# Talking a nanobody onto a CULT domain

The target is a CULT domain-containing protein from bacteria, and the binder is a nanobody.

Target sequence: MESDTEVAPDNTVRCAACGHDVTDRRLAIEVSGSHWHRCRNPAGWSFQIGCFSDAPGCSSDGSATDHATWFPGYAWCFAPCGSCGTHLGWWYLGRDTFVGLIVSRIR

Starting binder, with residues in both chains numbered straight along the sequence shown: EVQLVESGGGLVQPGGSLRLSCAASGRISSIDPLGWFRQAPGQEREFVALIKWSDGTADYSDSAKGRFTISRDNAKNTVYLQMNSLKPEDTGVYFCAAIRLSGGARTYWGQGTQVTVSS

Predicted starting complex, target first:
Amino acid sequence: MESDTEVAPDNTVRCAACGHDVTDRRLAIEVSGSHWHRCRNPAGWSFQIGCFSDAPGCSSDGSATDHATWFPGYAWCFAPCGSCGTHLGWWYLGRDTFVGLIVSRIR
Amino acid sequence: EVQLVESGGGLVQPGGSLRLSCAASGRISSIDPLGWFRQAPGQEREFVALIKWSDGTADYSDSAKGRFTISRDNAKNTVYLQMNSLKPEDTGVYFCAAIRLSGGARTYWGQGTQVTVSS
């Protein structure tokens, strides 16, 4: 029964805190010409994020706002891990919907 | 699918008001939030206002705060945008948006309604 079992590349992106399946590397997209973005919030915290077309393992939290958005034209809301609630990134709501995930909080 | 039909656009003088309507139909059970984006010629579509369908919590872009009010009528599956104190920079096509975050992230759009603010 080995002919049907081939080791596929593990493309699963997981929450670094709890291991919950969050998204898939094949859902990586480029936004504004890059998958990776270094962003700074108004409080002075810096984040490196990767952009994905979807993150089924994230939930959404809070209301949407465009305040201090890193992607002009998009509103954002928090994207916590659907299992443990760790803040993994932000949903961006605009021309399309995508998610920016904090690189240090996924594995 | 989700279908969105906008109405209420038009030509208005600066300082005037318009009320936009968006009727939603189809597979709308997984849709939250709903709202409005706009697009001026040669520019990208931008956020104006969103409302959570479940509890009515509303959010506005910085340019809309204090002048625009988003509201909903759950019985009619309809979202409204009351636009007051309109300015020429509000000119553009206003699109209703329905957003799904669970079960495949996606934005659904209406066909748009033109708003022109000019003397």

Every structure here is modelled, and every change in binding is a computed prediction that nobody has measured.

## The tip of CDR3, facing L93, P56 and D54

We begin in CDR3, the binder's third binding loop. In the variant with I to F at position 99 and S to P at position 102, the predicted bond with the target is much stronger than in the parent sequence, which at this point is simply the starting design. I99 rests against the target's L93. F99 covers L93 and reaches G94 as well. S102 has no lasting partner, while P102 settles against the target's P56 and W91. A plausible reason is that both new side chains offer more nonpolar surface to a largely nonpolar patch, but the two mutations arrive together, so neither can claim the gain. Both carry forward into the parent sequence.

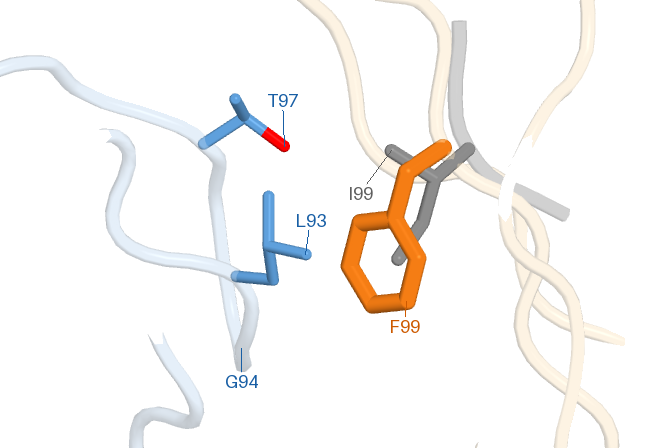
Close-up of I to F at position 99, with the old side chain in gray, the new one in orange and the target's L93, G94 and T97 in blue. Each close-up shows one of several predicted models, with close polar atoms joined by dashes; the text counts only contacts that most of the models share.

Next door, consider R to P at position 100. As long as this mutation is included, the binder is predicted to underperform the parent sequence by a wide margin. R100 does little visible work, only grazing the target's T97. P100, though, can't be placed reliably by the model at all. Proline's ring makes the chain rigid, and that may disturb the loop around it. The parent sequence keeps R100.

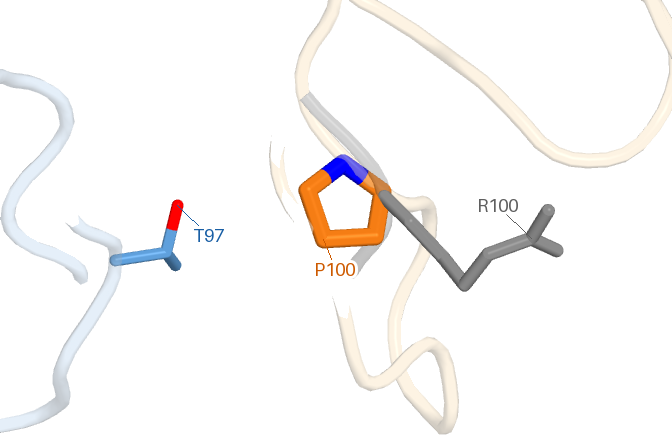
Close-up of R to P at position 100, with the variant laid onto the earlier design's pose and the target's T97 shown.

Now take two mutations at once: L to I at position 34, in CDR1, and P to G at position 102, back in CDR3. What happens to predicted binding with this pair is that it goes up, plainly. The contacts don't tell us why. Neither L34 nor I34 holds on to the target, and G102 merely brushes D54, A55, P56 and W91, where P102 had sat firmly against P56 and W91. So a residue loses contact and the prediction still improves. We can't divide the credit, either. The parent sequence now carries I34 and G102, along with F99.

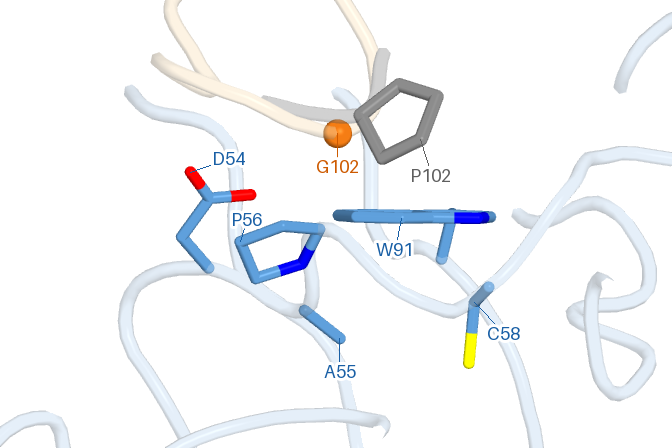
Close-up of P to G at position 102, with the target's D54, A55, P56, C58 and W91.

Stay at that glycine. In the variant with G to F at position 102 and G to N at position 104, the bond with the target is predicted to be weaker than in the parent sequence. F102 lies against the target's P56, C58, S59 and W91, which is far more contact than G102 makes. N104 keeps the backbone hydrogen bond to D54 that G104 has. Meanwhile the binder's L101 loses its hold on L93, which may be part of the cost, but the contacts don't settle the matter. Both glycines stay.

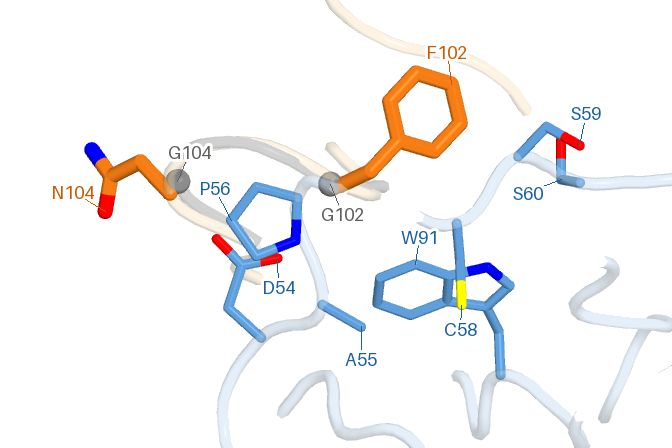
Close-up of G to F at position 102 and G to N at position 104, with the target's D54, A55, P56, C58, S59, S60 and W91.

Further along the same loop, we look at R to Y at position 106. As long as it is included, the binder is expected to underperform the parent sequence. The listed contact doesn't change: R106 and Y106 both use their backbone to hydrogen-bond with the target's T97. What does change is charge. Arginine is positive and tyrosine is neutral, and T97 sits right beside the acidic D96, so a lost attraction is a fair guess, though no direct contact shows it. R106 remains.

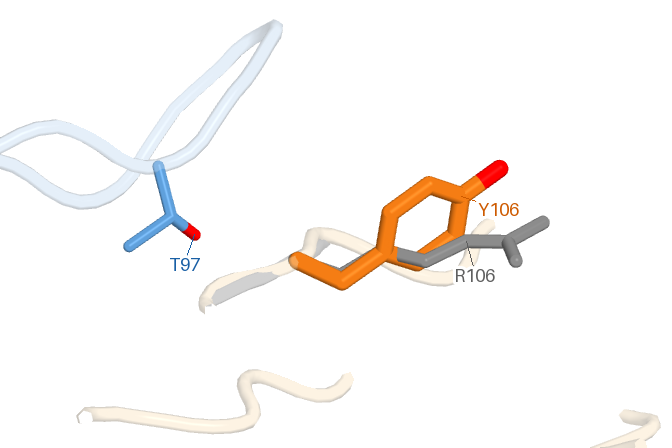
Close-up of R to Y at position 106, with the target's T97.

Back to position 102, this time with G to S on its own. What happens to predicted binding is that it goes down. S102 finds no steady partner on the target, and its neighbors suffer too: G103 and G104 lose their backbone hydrogen bonds to D54, and R106 loses its own to T97. Those missing bonds probably account for much of the drop. The parent sequence keeps G102.

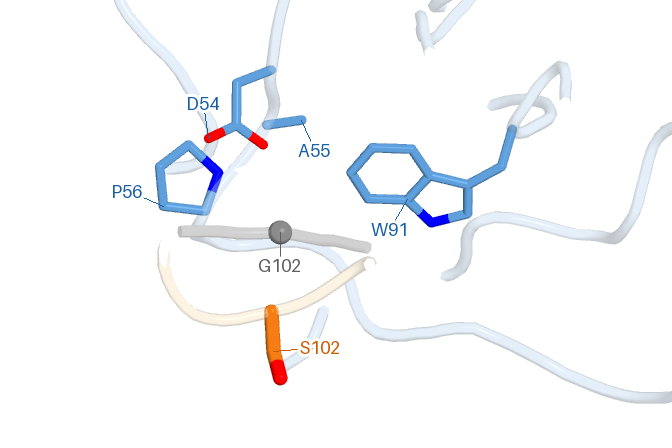
Close-up of G to S at position 102, with the target's D54, A55, P56 and W91.

Position 99 comes up again, now with F to L. In this variant the predicted bond with the target is much weaker than in the parent sequence. F99 rests against the target's L93, whereas L99 has no position the model trusts. Both side chains are nonpolar, so greasiness alone isn't the answer. Leucine is smaller and has no aromatic ring, and that broad, flat face may be what this spot needs. F99 stays.

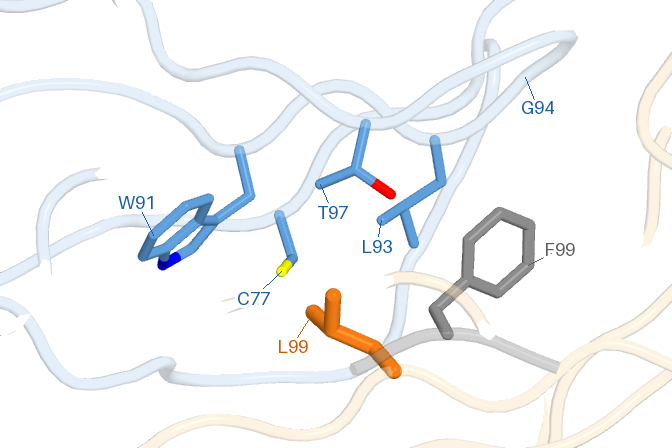
Close-up of F to L at position 99, with the target's C77, W91, L93, G94 and T97.

## The middle of CDR3, between W91 and T97

Deeper in CDR3, we pair L to I at position 101 with A to G at position 105. As long as both are included, the binder is predicted to fall far short of the parent sequence. I101 keeps L101's contacts with the target's W91 and L93 and adds S60. A105 hydrogen-bonds to D54 through its backbone and nestles against D54, W91 and T97, but G105 only skims S53, D54 and T97. The binder's T107 also loses a bond to the backbone of D96. Glycine lacks alanine's small methyl group, which may explain the looser fit, yet the pair can't tell us which mutation does the harm. Neither is kept.

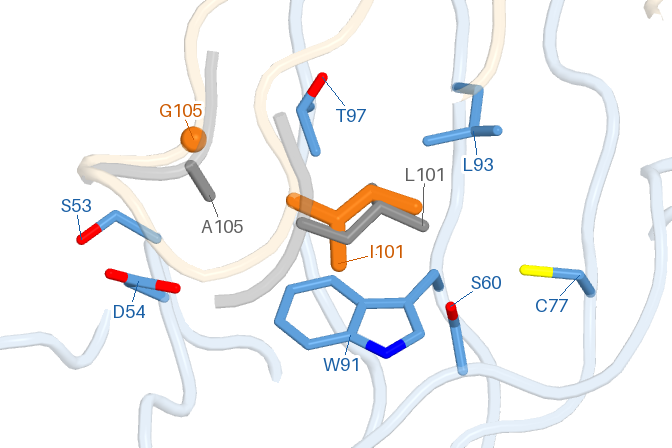
Close-up of L to I at position 101 and A to G at position 105, with the target's S53, D54, S60, C77, W91, L93 and T97.

The next variant joins two loops: D to H at position 59, in CDR2, and F to L at position 99, in CDR3. What happens to predicted binding is that it goes down sharply. D59 leans on the target's T65 and F99 on L93, and the model places neither replacement with confidence. We've already seen F to L at position 99 bring a large predicted loss by itself, so this result says little about histidine at 59. Both original residues stay.

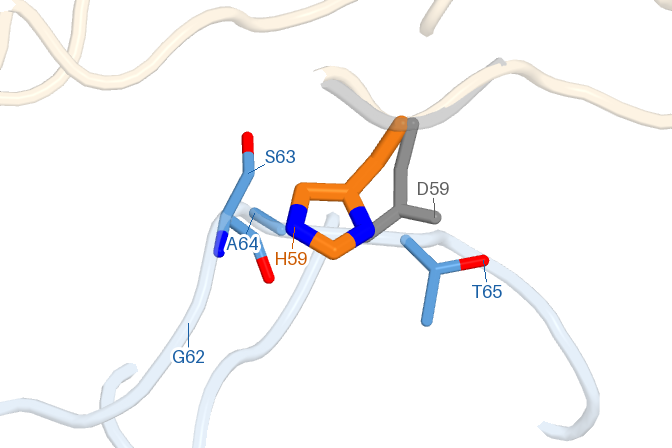
Close-up of D to H at position 59, with the variant laid onto the earlier design's pose and the target's G62, S63, A64 and T65 shown.

Now L to I at position 101 returns, joined by A to R at position 105. In this variant the predicted bond with the target is much weaker than in the parent sequence. I101 again touches S60, W91 and L93. R105 has no steady contact, so A105's backbone bond to D54 and its snug packing both vanish. Elsewhere, R106 lets go of T97, and the binder's D62 ends up near the target's D66, negative beside negative. Arginine may simply be too long for a place that suits alanine, but L101I is present in both pairs, so its share stays open. The parent sequence doesn't change.

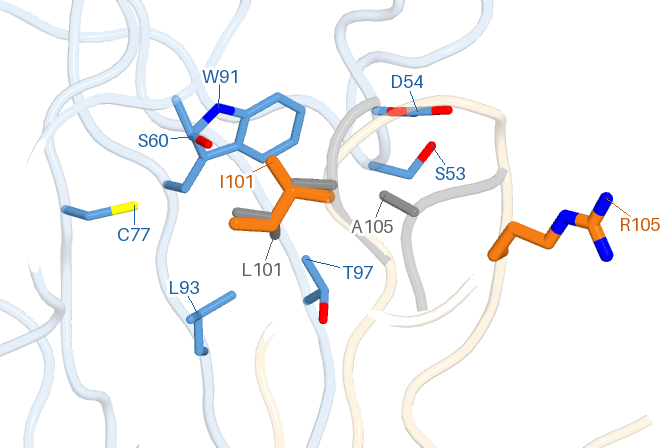
Close-up of L to I at position 101 and A to R at position 105, with the target's S53, D54, S60, C77, W91, L93 and T97.

## CDR1 over S63, A64 and L93

We move to CDR1 and a single mutation, P to F at position 33. As long as it is included, the binder is predicted to outbind the parent sequence, and plainly so. P33 touches only the target's L93. F33 spreads across S63, A64, C77 and L93. Around it, K52 gains a side-chain hydrogen bond to the backbone of G62, and D59 now meets S63. The larger aromatic side chain likely helps by covering more of this surface. F33 joins the parent sequence.

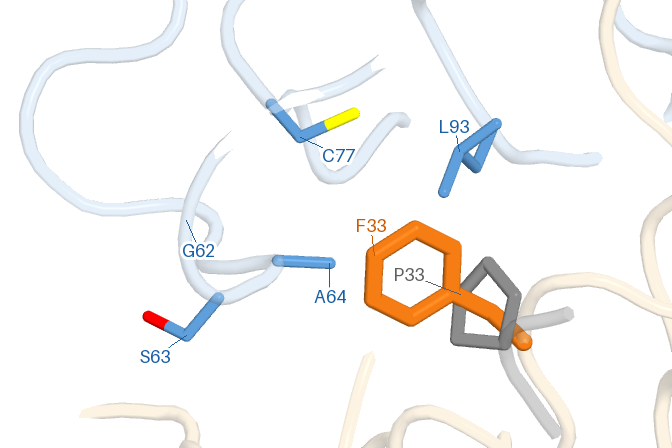
Close-up of P to F at position 33, with the target's G62, S63, A64, C77 and L93.

So what if that position turns small, F to A at 33? What happens to predicted binding is that it goes down, by a lot. A33 keeps none of F33's contacts with S63, A64, C77 and L93. Nearby, T57 loses S63, and D59 trades T65 for A64. Alanine is probably too short to reach across. This mutation stands alone, so the predicted loss belongs to position 33. F33 stays.

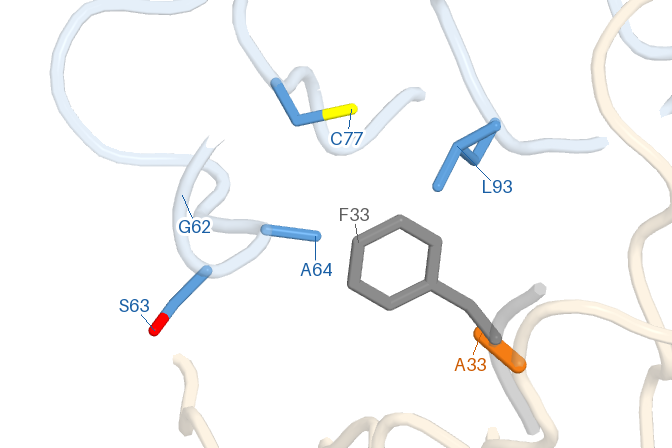
Close-up of F to A at position 33, with the target's G62, S63, A64, C77 and L93.

## CDR2 beside S63 and A64

In CDR2, we combine L to F at position 50 with D to F at position 59. In this variant the bond with the target is predicted to be weaker than in the parent sequence. F50 keeps L50's contacts with A64 and L93 and adds A75. D59 is different: it hydrogen-bonds to the target's S63 and touches T65, while F59 just lies against S63 and A64. F33 and T57 both lose S63, and K52 loses G62. Phenylalanine's side chain can't form D59's hydrogen bond, which may matter here, but the two mutations aren't separated. L50 and D59 remain.

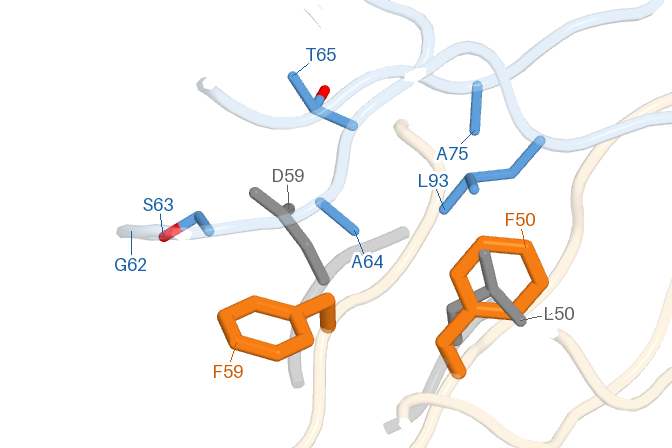
Close-up of L to F at position 50 and D to F at position 59, with the target's G62, S63, A64, T65, A75 and L93.

Another pair spans two loops: T to V at position 57, in CDR2, and G to K at position 103, in CDR3. As long as both are included, the binder is predicted to track the parent sequence closely. V57 rests on the target's S63 just as T57 does. K103 gives up G103's backbone bond to D54, but G102 picks one up. K52 loses its bond to G62. The shifted bond to D54 may help keep things level. With no predicted gain, the parent sequence stands.

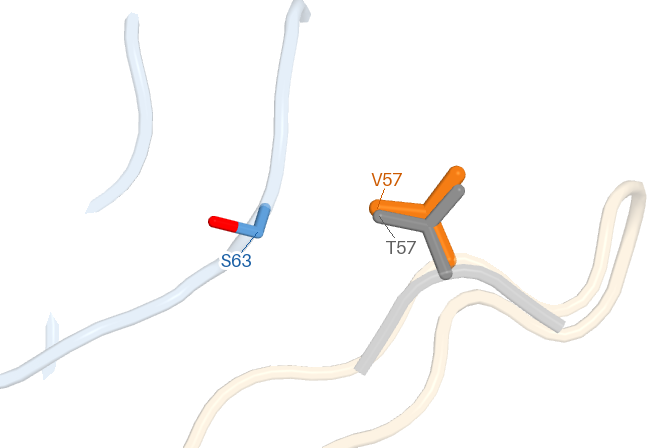
Close-up of T to V at position 57, with the target's S63.

## The end of CDR3, along G94 to T97

Take T to S at position 107. What happens to predicted binding is that it stays about where it was. T107's side chain hydrogen-bonds to T97 and to the backbone of G94, D96 and T97, and S107 does all of that too. Only the contact with R95 goes. Serine keeps threonine's hydroxyl group, which fits the result well. The parent sequence keeps T107.

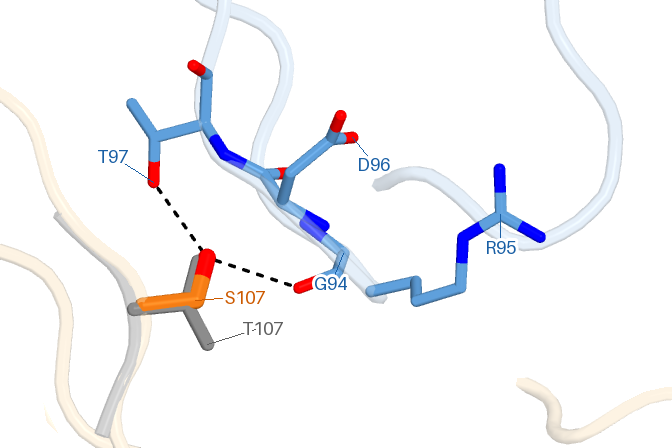
Close-up of T to S at position 107, with the target's G94, R95, D96 and T97.

Next come G to N at position 102 and R to K at position 106. In this variant the bond with the target is predicted to be about as strong as in the parent sequence. N102's side chain hydrogen-bonds to the backbone of P56 and C58, and it sits against P56 and W91, where G102 only brushes past. K106 keeps the backbone bond to T97. On the other side of the ledger, W109 loses its bond to the backbone of R95. Lysine also preserves arginine's positive charge, which may be why this swap is tolerated. Neither mutation is adopted.

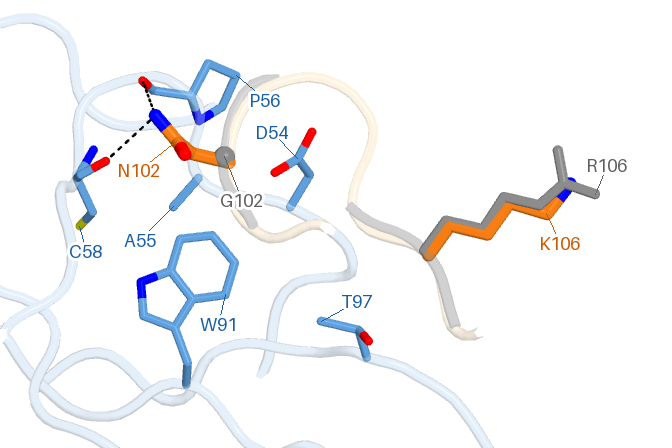
Close-up of G to N at position 102 and R to K at position 106, with the target's D54, A55, P56, C58, W91 and T97.

Then D to H at position 32, in CDR1, with G to Y at position 103, in CDR3. As long as both are included, the binder is again expected to track the parent sequence closely. D32 has no steady contact, and H32 merely grazes the target's S60. Y103 keeps the backbone bond to D54 and adds contact with P56, while G102 gains a backbone bond to D54. Why these extras bring no predicted gain, the contacts don't say. The parent sequence is unchanged.

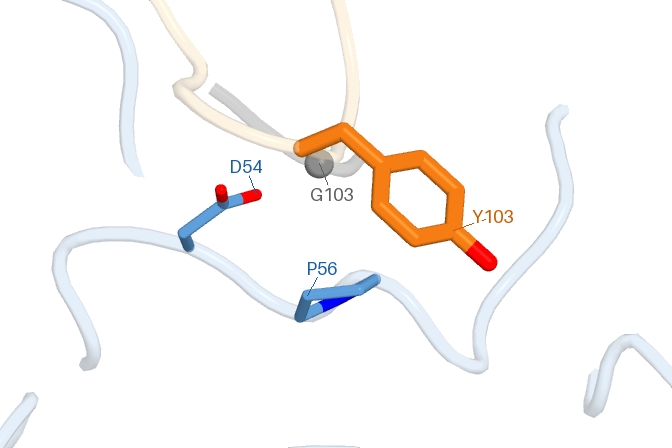
Close-up of G to Y at position 103, with the target's D54 and P56.

We return to F to L at position 99, now with F33 in the parent sequence. What happens to predicted binding is that it goes down, again by a lot. This time L99 is placed, and it does rest on the target's L93, but it misses G94, which F99 also covers. F33 and T57 lose S63, and T107 loses R95. Leucine's smaller, ringless side chain again looks like the likely cause. F99 stays.

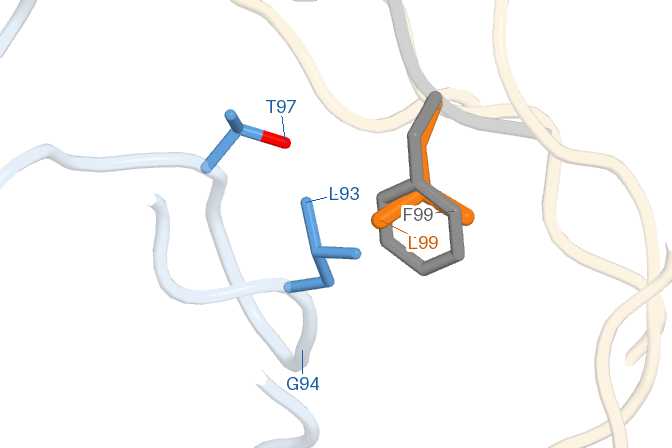
Close-up of F to L at position 99, with the target's L93, G94 and T97.

The best design overall is therefore the parent sequence as it now stands. It differs from the start by F33, I34, F99 and G102, and it is predicted to bind far more strongly than the starting design.

Final binder: EVQLVESGGGLVQPGGSLRLSCAASGRISSIDFIGWFRQAPGQEREFVALIKWSDGTADYSDSAKGRFTISRDNAKNTVYLQMNSLKPEDTGVYFCAAFRLGGGARTYWGQGTQVTVSS

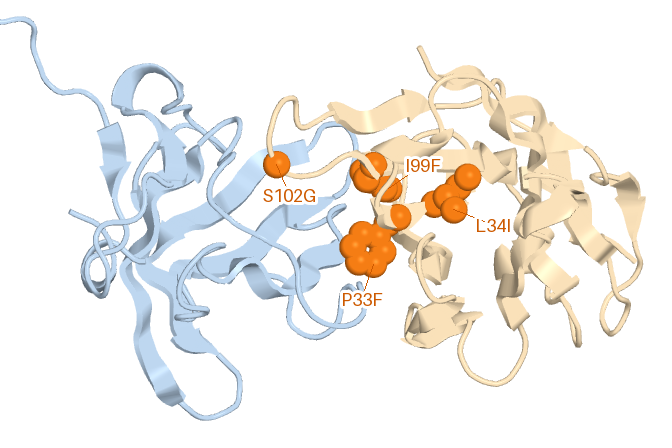
The whole final complex, with the target in pale blue, the binder in pale orange and the side chains that differ from the start as orange spheres.

## What this target wants from a binder

The predictions favor two aromatic anchors around the target's L93. Position 33 wants phenylalanine, with proline predicted weaker and alanine much weaker. Position 99 wants phenylalanine too, and leucine falls far behind even when it still touches L93.

Along D54 to P56, the predictions favor a loop that keeps its backbone bonds to D54. Glycine at 102 serves well and serine does not. Asparagine there holds level, though only seen alongside lysine at 106, and phenylalanine loses alongside N104. More contact, then, isn't automatically better. Position 103 tolerates lysine or tyrosine in the pairs seen here. Proline at 100 is best avoided.

Alanine at 105 looks well suited to its small space, but glycine and arginine there were seen only with isoleucine at 101, so leucine at 101 is the safer companion. At 106, the predictions favor a positive charge over tyrosine. At 107, a hydroxyl group is the feature to keep, in threonine or serine.

In CDR2, aspartate at 59 has a useful hydrogen bond to S63, and replacing it is a risk, although its replacements never appear alone. F47 and W109, in the framework, also line the modelled interface, but no variant tests them, so their importance remains an open question.